# Shaping a nanobody against a cupin domain protein

The target is a cupin domain-containing protein from Actinomycetes.

Target sequence: MTSGSWPKRRSPPSQWPPRRRRRSVTIAKSQEGEGAVSGKSAVVVPAAEGKVEVQPWGKLVWFVSGPQESSETMTVGRCYISPNQQNGRHYHPNCDEVLHVLQGEIEHSAGDERVIMRAGDTISIPAKVIHNARNLGAEEAVMVISFSSPYREAIGE

Starting nanobody (VHH): EVQLVESGGGVVQPGGSLRLSCAASGSTISNSVMAWYRQAPGKQRELVALITARGKIISADSVKGRFTISRVNAKDTVYLQMNSLRPEDTALYYCYMLESIGPYYLAYWGQGTLVTVSS

In silico complex, binder last:
């Protein structure tokens, strides 16, 4: 379990002002009630409408998942790790993870292995493998993270 | 400590109905995904029905139109109404709760309640 709460000070605006939900119009307008989905449509989740989970080491932002009702098969988000911070070691009993670095340099641990990853690098982490990422750089590390379950489980070491 | 206690299982004839209940303690269910899974002998555990905190329902194709999951957050209880039961529905039925704590998402399972549909 990570100690402490998210940082009390906000960084200068790294986020543009949030857009209202209604402006994130789906590509198709055929979406209707919960019991039937005829002619499934694509859904756009604007960057500002992700679900933010602040942590002492950075934040997670969730865009697509089962709990958000935007996928029946996957969870997709972004992981931000502040300079010289790391997230806690953890594993996913019910899904694989794919992590792609968008920005920065991290040391990624997976099981007994450690690897340096930079922008453009991707790692595939099987279910139940304990892992974490440590930001080696002076800038915020930013990763896309995706999971093979819409109801991602995550258990700390 | 989060605990899930199932009830309502039993023996029923084909075409019959049962209602399963799952009472949660140690946490509220209002912000959690709740689900029913089942496991028949010699088979892997499979999702039967799931309900999100916002109320969206996902059901396995094999039970659509026959089983209905519902939640009553004020009672911290989730239900599975099982109609038109078939012998292949015979299984141990488990309640499932996914709770977020900090960066973690913890799964809790009940002990299971046995449903037997005898022909």
């Amino acid at each position: 379990m990570t100690s402490g709460s998210w940082p009390k000070r906000r960084s200068p605006p790294s986020q543009w002002p949030p857009r209202r939900r209604r402006r994130s119009v789906t590509i198709a307008k055929s979406q209707e009630g919960e019991g039937a989905v005829s002619g499934k449509s694509a859904v756009v989740v604007p960057a500002a409408e992700g679900k933010v989970e602040v942590q002492p080491w950075g934040k997670l932002v969730w865009f697509v998942s089962g709990p958000q009702e935007s996928s029946e098969t996957m969870t997709v988000g972004r992981c931000y790790i502040s300079p010289n911070q790391q997230n806690g070691r953890h594993y996913h009993p019910n899904c694989d993870e794919v992590l792609h670095v968008l920005q920065g340099e991290i040391e990624h641990s997976a099981g007994d292995e450690r690897v340096i990853m930079r922008a453009g690098d991707t790692i595939s982490i099987p279910a139940k493998v304990i892992h974490n990422a440590r930001n080696l750089g002076a800038e915020e590390a930013v990763m896309v993270i995706s999971f093979s379950s819409p109801y991602r489980e995550a258990i700390g070491e | 400590e989060v605990q899930l206690v199932e009830s309502g299982g039993g023996v029923v004839q084909p075409g019959g109905s049962l209602r399963l209940s799952c009472a949660a303690s140690g946490s509220t269910i209002s912000n959690s995904v709740m689900a029913w899974y089942r496991q028949a002998p010699g088979k892997q555990r499979e999702l039967v029905a799931l309900i999100t905190a916002r109320g969206k329902i996902i059901s396995a194709d094999s039970v659509k139109g026959r089983f209905t999951i519902s939640r009553v957050n004020a009672k911290d209880t989730v239900y599975l109404q099982m109609n038109s039961l078939r012998p292949e529905d015979t299984a141990l039925y488990y309640c499932y709760m996914l709770e977020s704590i900090g960066p973690y998402y913890l799964a809790y399972w009940g002990q299971g309640t046995l449903v037997t549909v005898s022909s």

Residues are numbered sequentially along each chain, not by an antibody scheme. The site combines target strand residues, including Glu53 and Trp62, with loops that include Gly66 to Glu69 and Tyr151 to Gly156. The binder's CDR1 and CDR2 meet target Pro67, Glu69 and Tyr151, while its CDR3 follows the Tyr151 to Gly156 loop and reaches target Glu53.

Every structure and binding outcome here comes from computation, not experiment. Each variant is made from the best design so far, the baseline, and compared with it.

## CDR3 beside target Glu53

Variant 1. Binder Tyr105 hydrogen-bonds to target Glu53, rests against it and Glu153, and pairs its backbone with that of target Ala154. What does Y105F do?

Prediction: The variant is expected to be a weaker binder. It docks differently, with Phe105 against target Lys51, Trp62 and Gln68 and its backbone bonded to target Val52. Only a hydroxyl is removed, which suggests that the polar link to Glu53 helps position CDR3.

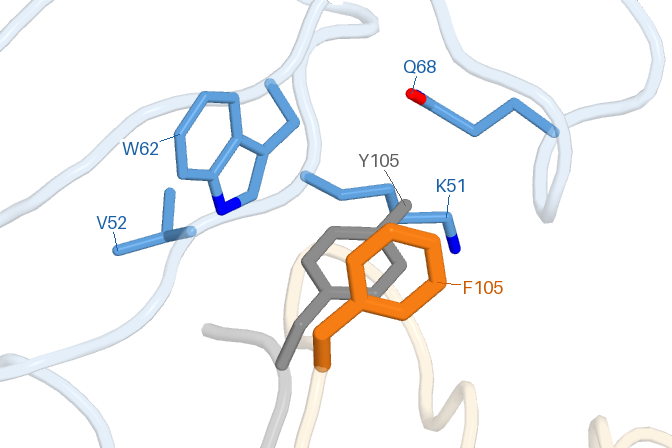
Y105F, with the old binder overlaid on the new pose, the old side chain gray, the new one orange, and target Lys51, Val52, Trp62 and Gln68 blue. These views use one predicted model apiece and draw its polar contacts as dashes; the description keeps to bonds found in a majority of the models.

## The CDR2 face

Variant 2. Binder Leu50 lies against target Tyr151. How does an aromatic replacement, L50F, fare?

Prediction: Predicted affinity is far lower, and no reliable binding arrangement emerges. Aromatic rings can stack well, but the space beside Tyr151 may be too tight for a rigid ring.

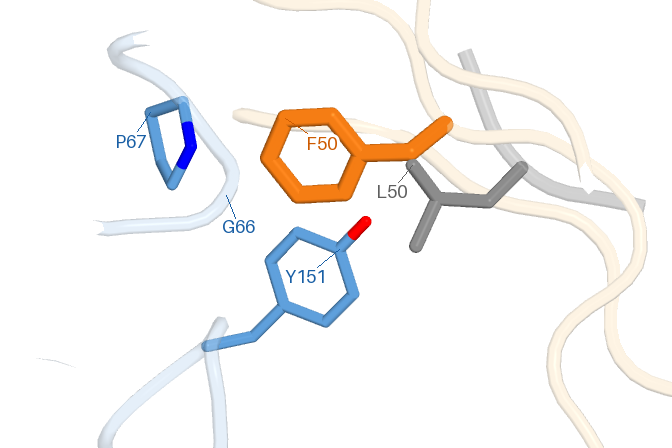
L50F beside target Gly66, Pro67 and Tyr151.

Variant 3. Binder Ile58 touches target Glu72. What follows from the smaller, polar side chain of I58T?

Prediction: This substitution is expected to enhance affinity, and it joins the baseline. Thr58 has no lasting target contact, and binder Leu98 loses its contact with target Glu153, so the contacts do not explain the gain. Removing a hydrophobic group from beside a carboxylate is one possible benefit.

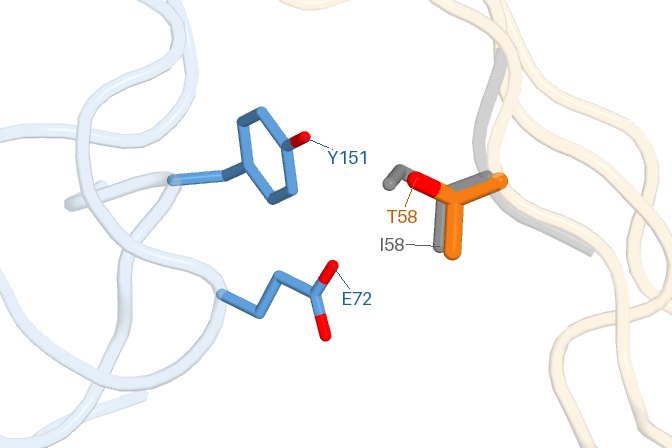
I58T with target Glu72 and Tyr151.

Variant 4. With Thr58 in place, binder Leu50 still meets target Tyr151. What is the effect of L50W?

Prediction: The nanobody is predicted to bind much more weakly and cannot be placed with confidence. Tryptophan is bulkier than phenylalanine, so the result supports the idea of limited room at position 50.

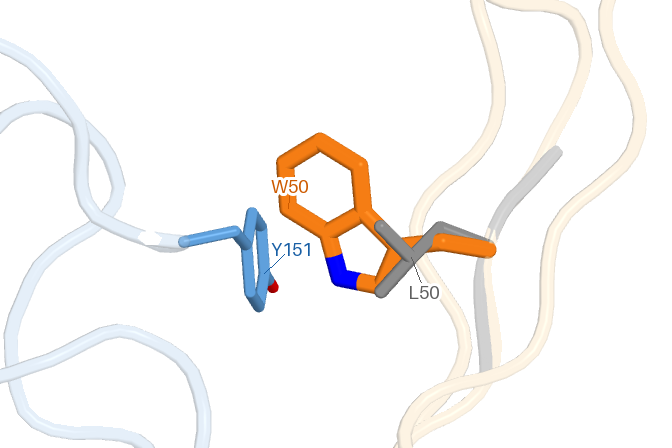
L50W overlaid on the baseline pose, next to target Tyr151.

## CDR3 along target Glu153 to Ile155

Variant 5. Binder Tyr105 retains its hydrogen bonds to target Glu53 and Ala154 and its packing against Glu53 and Glu153. What happens with the flexible, nonpolar side chain of Y105M?

Prediction: Y105M is predicted to impair binding severely. The nanobody adopts another pose, in which Met105 touches target Lys51 and pairs with the backbone of target Val52. Like phenylalanine, methionine has no side-chain donor to offer Glu53, a likely reason for the similar rearrangement.

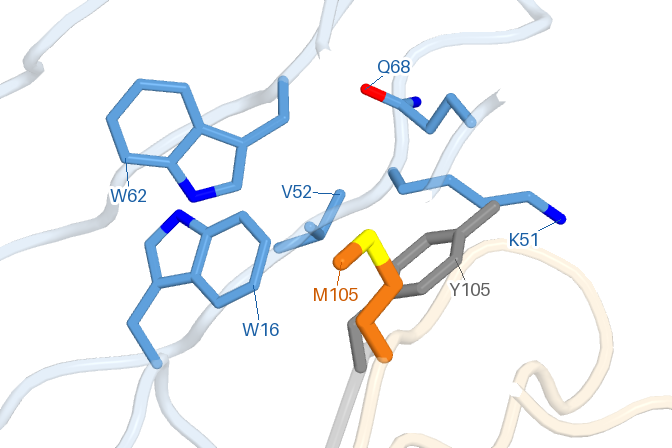
Y105M, with the old binder overlaid on the new pose, near target Trp16, Lys51, Val52, Trp62 and Gln68.

Variant 6. Binder Tyr105 has those same target partners, Glu53, Glu153 and Ala154. How does Y105F behave on the Thr58 baseline?

Prediction: It is expected to reduce affinity greatly. The pose again changes, putting Phe105 against target Lys51 and Gln68, with a backbone bond to target Val52. The recurrence suggests that hydrophobic contact cannot replace a polar partner for Glu53.

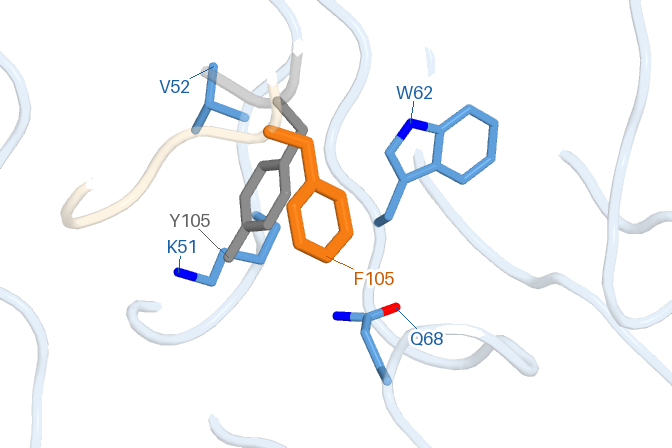
Y105F, with the old binder overlaid on the new pose, near target Lys51, Val52, Trp62 and Gln68.

Variant 7. Binder Leu106 makes a hydrophobic contact with target Ile155. What does L106T change?

Prediction: Predicted affinity is lower. Thr106 only grazes target Ala154, and the Ile155 contact is gone. Threonine is probably too short and polar to cover that nonpolar side chain, and the baseline keeps leucine.

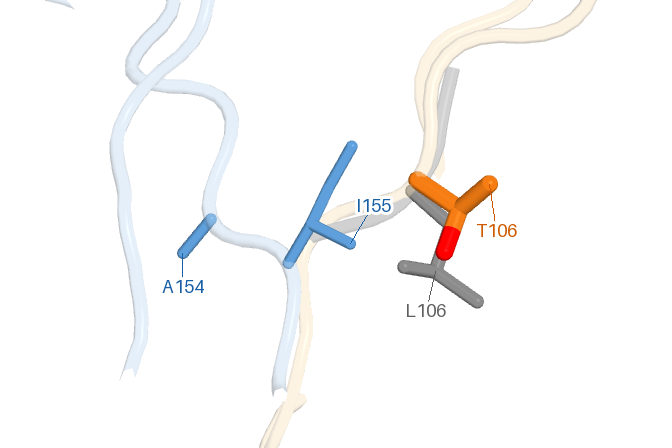
L106T beside target Ala154 and Ile155.

## Around target Tyr151

Variant 8. Binder Leu98, in CDR3, sits against target Tyr151. How does L98F compare?

Prediction: The variant is expected to be a much weaker binder. In a shifted pose, Phe98 reaches target Pro67, Tyr151, Arg152 and Glu153. Binder Arg54 gains a salt bridge to target Glu69 and a hydrogen bond to the backbone of target Gln68. The backbone of binder Ser100 bonds to target Lys51, while binder Pro103 leaves target Gln55. These mostly added contacts do not account for the loss; the ring may force a poorer overall fit.

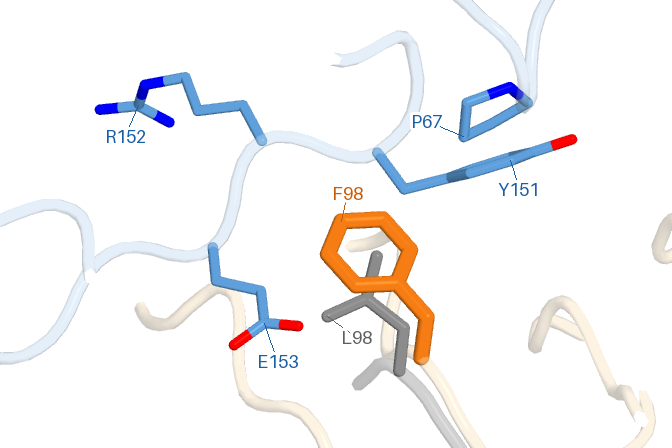
L98F among target Pro67, Tyr151, Arg152 and Glu153.

Variant 9. Binder Leu50 and Leu98 both touch target Tyr151, and binder Tyr104 lies along target Ala154, Ile155 and Gly156. What do L50Y, L98I and Y104L do together?

Prediction: The combination is predicted to bind far more weakly, with no dependable pose. Other rings at position 50 make Tyr50 a plausible cause, but the three effects cannot be separated.

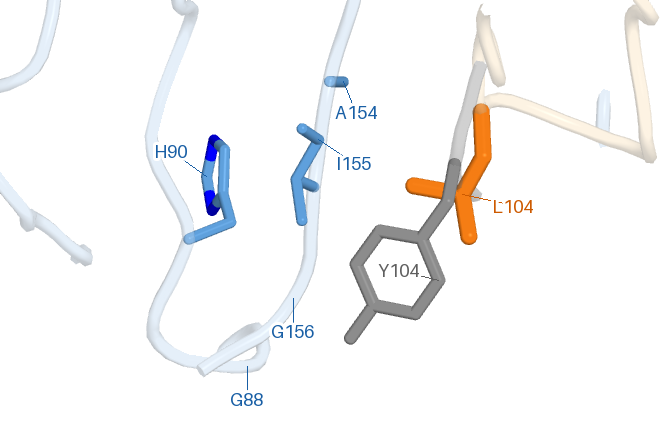
Y104L overlaid on the baseline pose, with target Gly88, His90, Ala154, Ile155 and Gly156.

Variant 10. L98M replaces the binder's Leu98, which contacts target Tyr151, with an unbranched residue of similar size. What is the result?

Prediction: Predicted affinity is much lower, and the binding geometry becomes uncertain. Taken with L98F, this suggests that leucine's branched shape matters here, beyond its hydrophobicity.

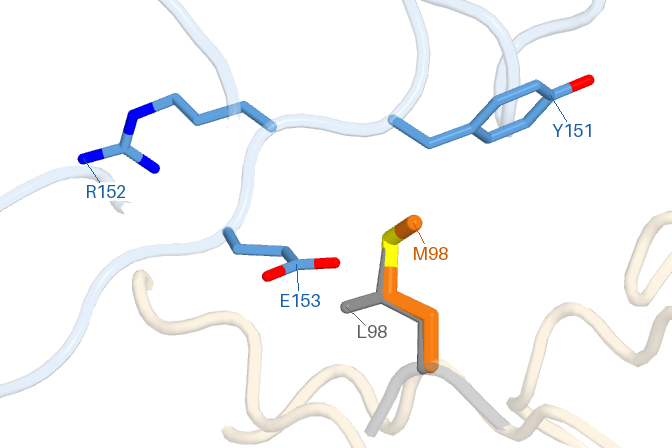
L98M overlaid on the baseline pose, with target Tyr151, Arg152 and Glu153.

Variant 11. Binder Val33, in CDR1, nestles against target Pro67 and Tyr151. What does V33K bring?

Prediction: V33K is expected to reduce affinity sharply, leaving no well-defined complex. A long, charged lysine probably fits poorly against two rings that offer a largely nonpolar surface.

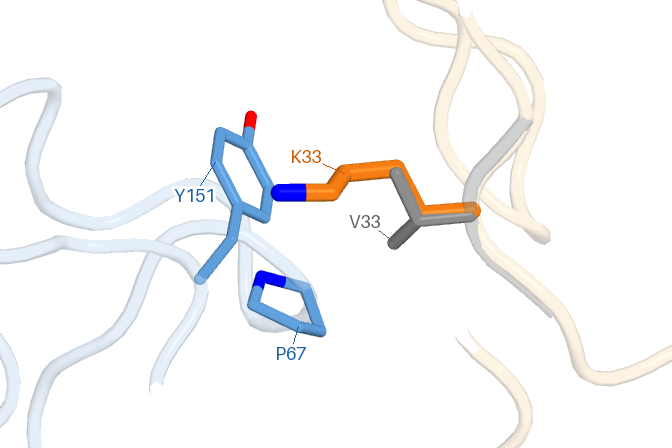
V33K overlaid on the baseline pose, with target Pro67 and Tyr151.

## CDR3 and the target's Ala154 loop

Variant 12. Binder Tyr104 covers target Ala154 to Gly156, binder Tyr105 engages target Glu53, Glu153 and Ala154, and binder Ala107 touches target Glu153. How do Y104F, Y105G and A107S fare as a set?

Prediction: They are predicted to impair binding greatly, and no convincing pose is found. Glycine removes the side chain that meets Glu53 and may loosen the loop, though either accompanying substitution could contribute.

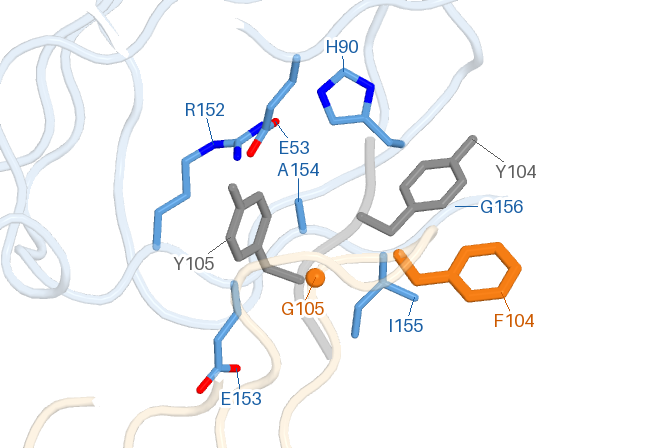
Y104F and Y105G overlaid on the baseline pose, with target Glu53, His90 and Arg152 to Gly156.

Variant 13. Binder Ala107 rests against target Glu153. What happens when A107P puts a proline there?

Prediction: The nanobody is predicted to bind more tightly, so the baseline now carries I58T and A107P. The pose shifts, Pro107 contacts both target Glu153 and Ile155, and binder Leu98 regains its contact with Glu153. Proline's ring adds nonpolar surface and may also hold CDR3 in a suitable shape.

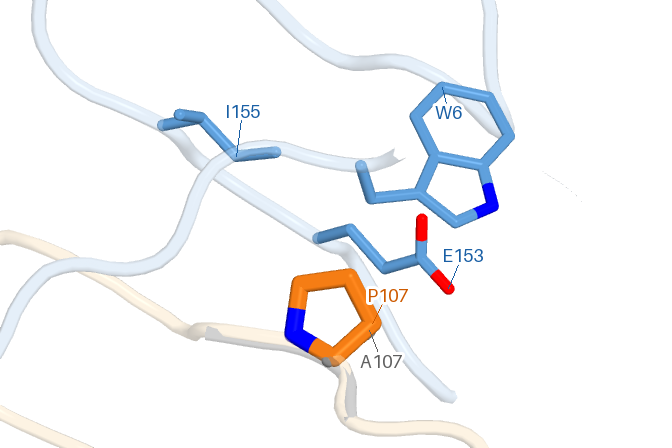
A107P, with the old binder overlaid on the new pose, near target Trp6, Glu153 and Ile155.

Variant 14. Binder Ile101 has no persistent target partner, binder Tyr105 engages target Glu53, Glu153 and Ala154, and binder Leu106 meets target Ile155. What follows from I101R, Y105F and L106R?

Prediction: This variant is expected to be a far weaker binder, and its placement is unresolved. Y105F is unfavorable alone on earlier baselines, and Arg106 would bring charge to a hydrophobic contact. Both may matter, but no single cause is isolated.

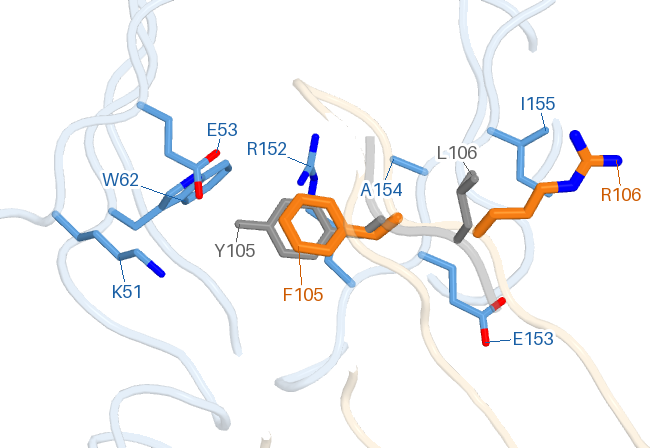
Y105F and L106R with target Lys51, Glu53, Trp62 and Arg152 to Ile155.

## CDR2 and CDR3 at target Glu69 and Glu53

Variant 15. Binder Thr52, in CDR2, hydrogen-bonds to target Glu69. In the binder's CDR3, Glu99 has no consistent target contact, while Tyr105 bonds to target Glu53 and Ala154 and lies against Glu153. What do T52I, E99Q and Y105R do together?

Prediction: Predicted affinity is higher, and all three enter the baseline. In a shifted pose, Ile52 trades the hydrogen bond for packing against target Pro67, Glu69 and Tyr151, and binder Arg54 gains a salt bridge to Glu69. Arg105 forms a salt bridge with target Glu53 and keeps the Glu153 contact and Ala154 backbone bond, although it approaches the like charge of target Arg152. Gln99 still has no steady partner, and binder Tyr96 loses packing against Glu153 but keeps its hydrogen bond there.

Arginine plausibly supplies the polar link that phenylalanine and methionine lack. Isoleucine may extend the hydrophobic patch, and glutamine removes a negative charge from a binder facing an acidic site. None can be credited individually.

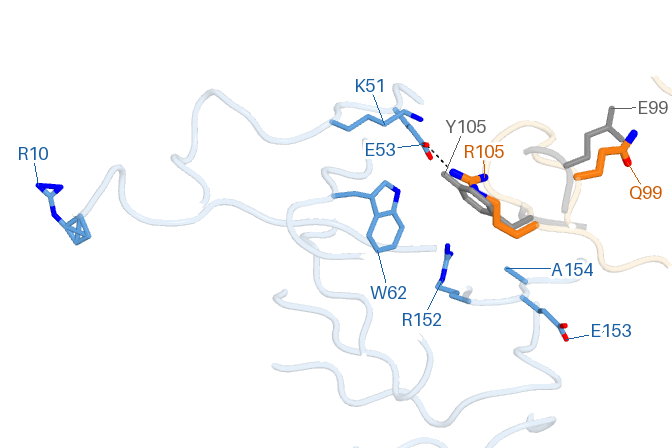
Y105R and E99Q with target Arg10, Lys51, Glu53, Trp62 and Arg152 to Ala154.

## The whole interface

The best design carries T52I, I58T, E99Q, Y105R and A107P, and is predicted to bind far more tightly than the starting nanobody, with a confidently modelled interface.

Its sequence: EVQLVESGGGVVQPGGSLRLSCAASGSTISNSVMAWYRQAPGKQRELVALIIARGKITSADSVKGRFTISRVNAKDTVYLQMNSLRPEDTALYYCYMLQSIGPYRLPYWGQGTLVTVSS

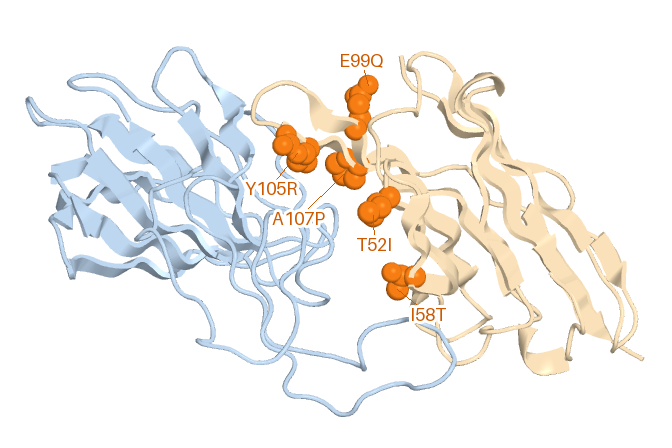
The final complex, with the target pale blue, the binder pale orange and the side chains that differ from the start as orange spheres.

Around target Tyr151, the predictions favor branched, nonpolar binder side chains: Val33, Leu50 and Leu98, joined by Ile52 in the best combination. They disfavor lysine at 33, aromatic rings at 50 and 98, and even methionine at 98.

Along target Glu153 to Gly156, they favor a hydrophobic leucine at binder position 106 and proline at 107, with binder Tyr96 and Tyr104 retained. A short polar residue at 106 is best avoided, whereas at binder position 58 threonine is preferred to isoleucine.

The favored design also gives the target's acidic residues polar partners, with binder Arg54 facing Glu69 and binder position 105 facing Glu53. At 105 the predictions point to a side chain that can donate a hydrogen bond, either tyrosine or, in combination, arginine, while the backbone pairs with target Ala154. They argue against phenylalanine and methionine there, since both lose that link and change the modelled pose.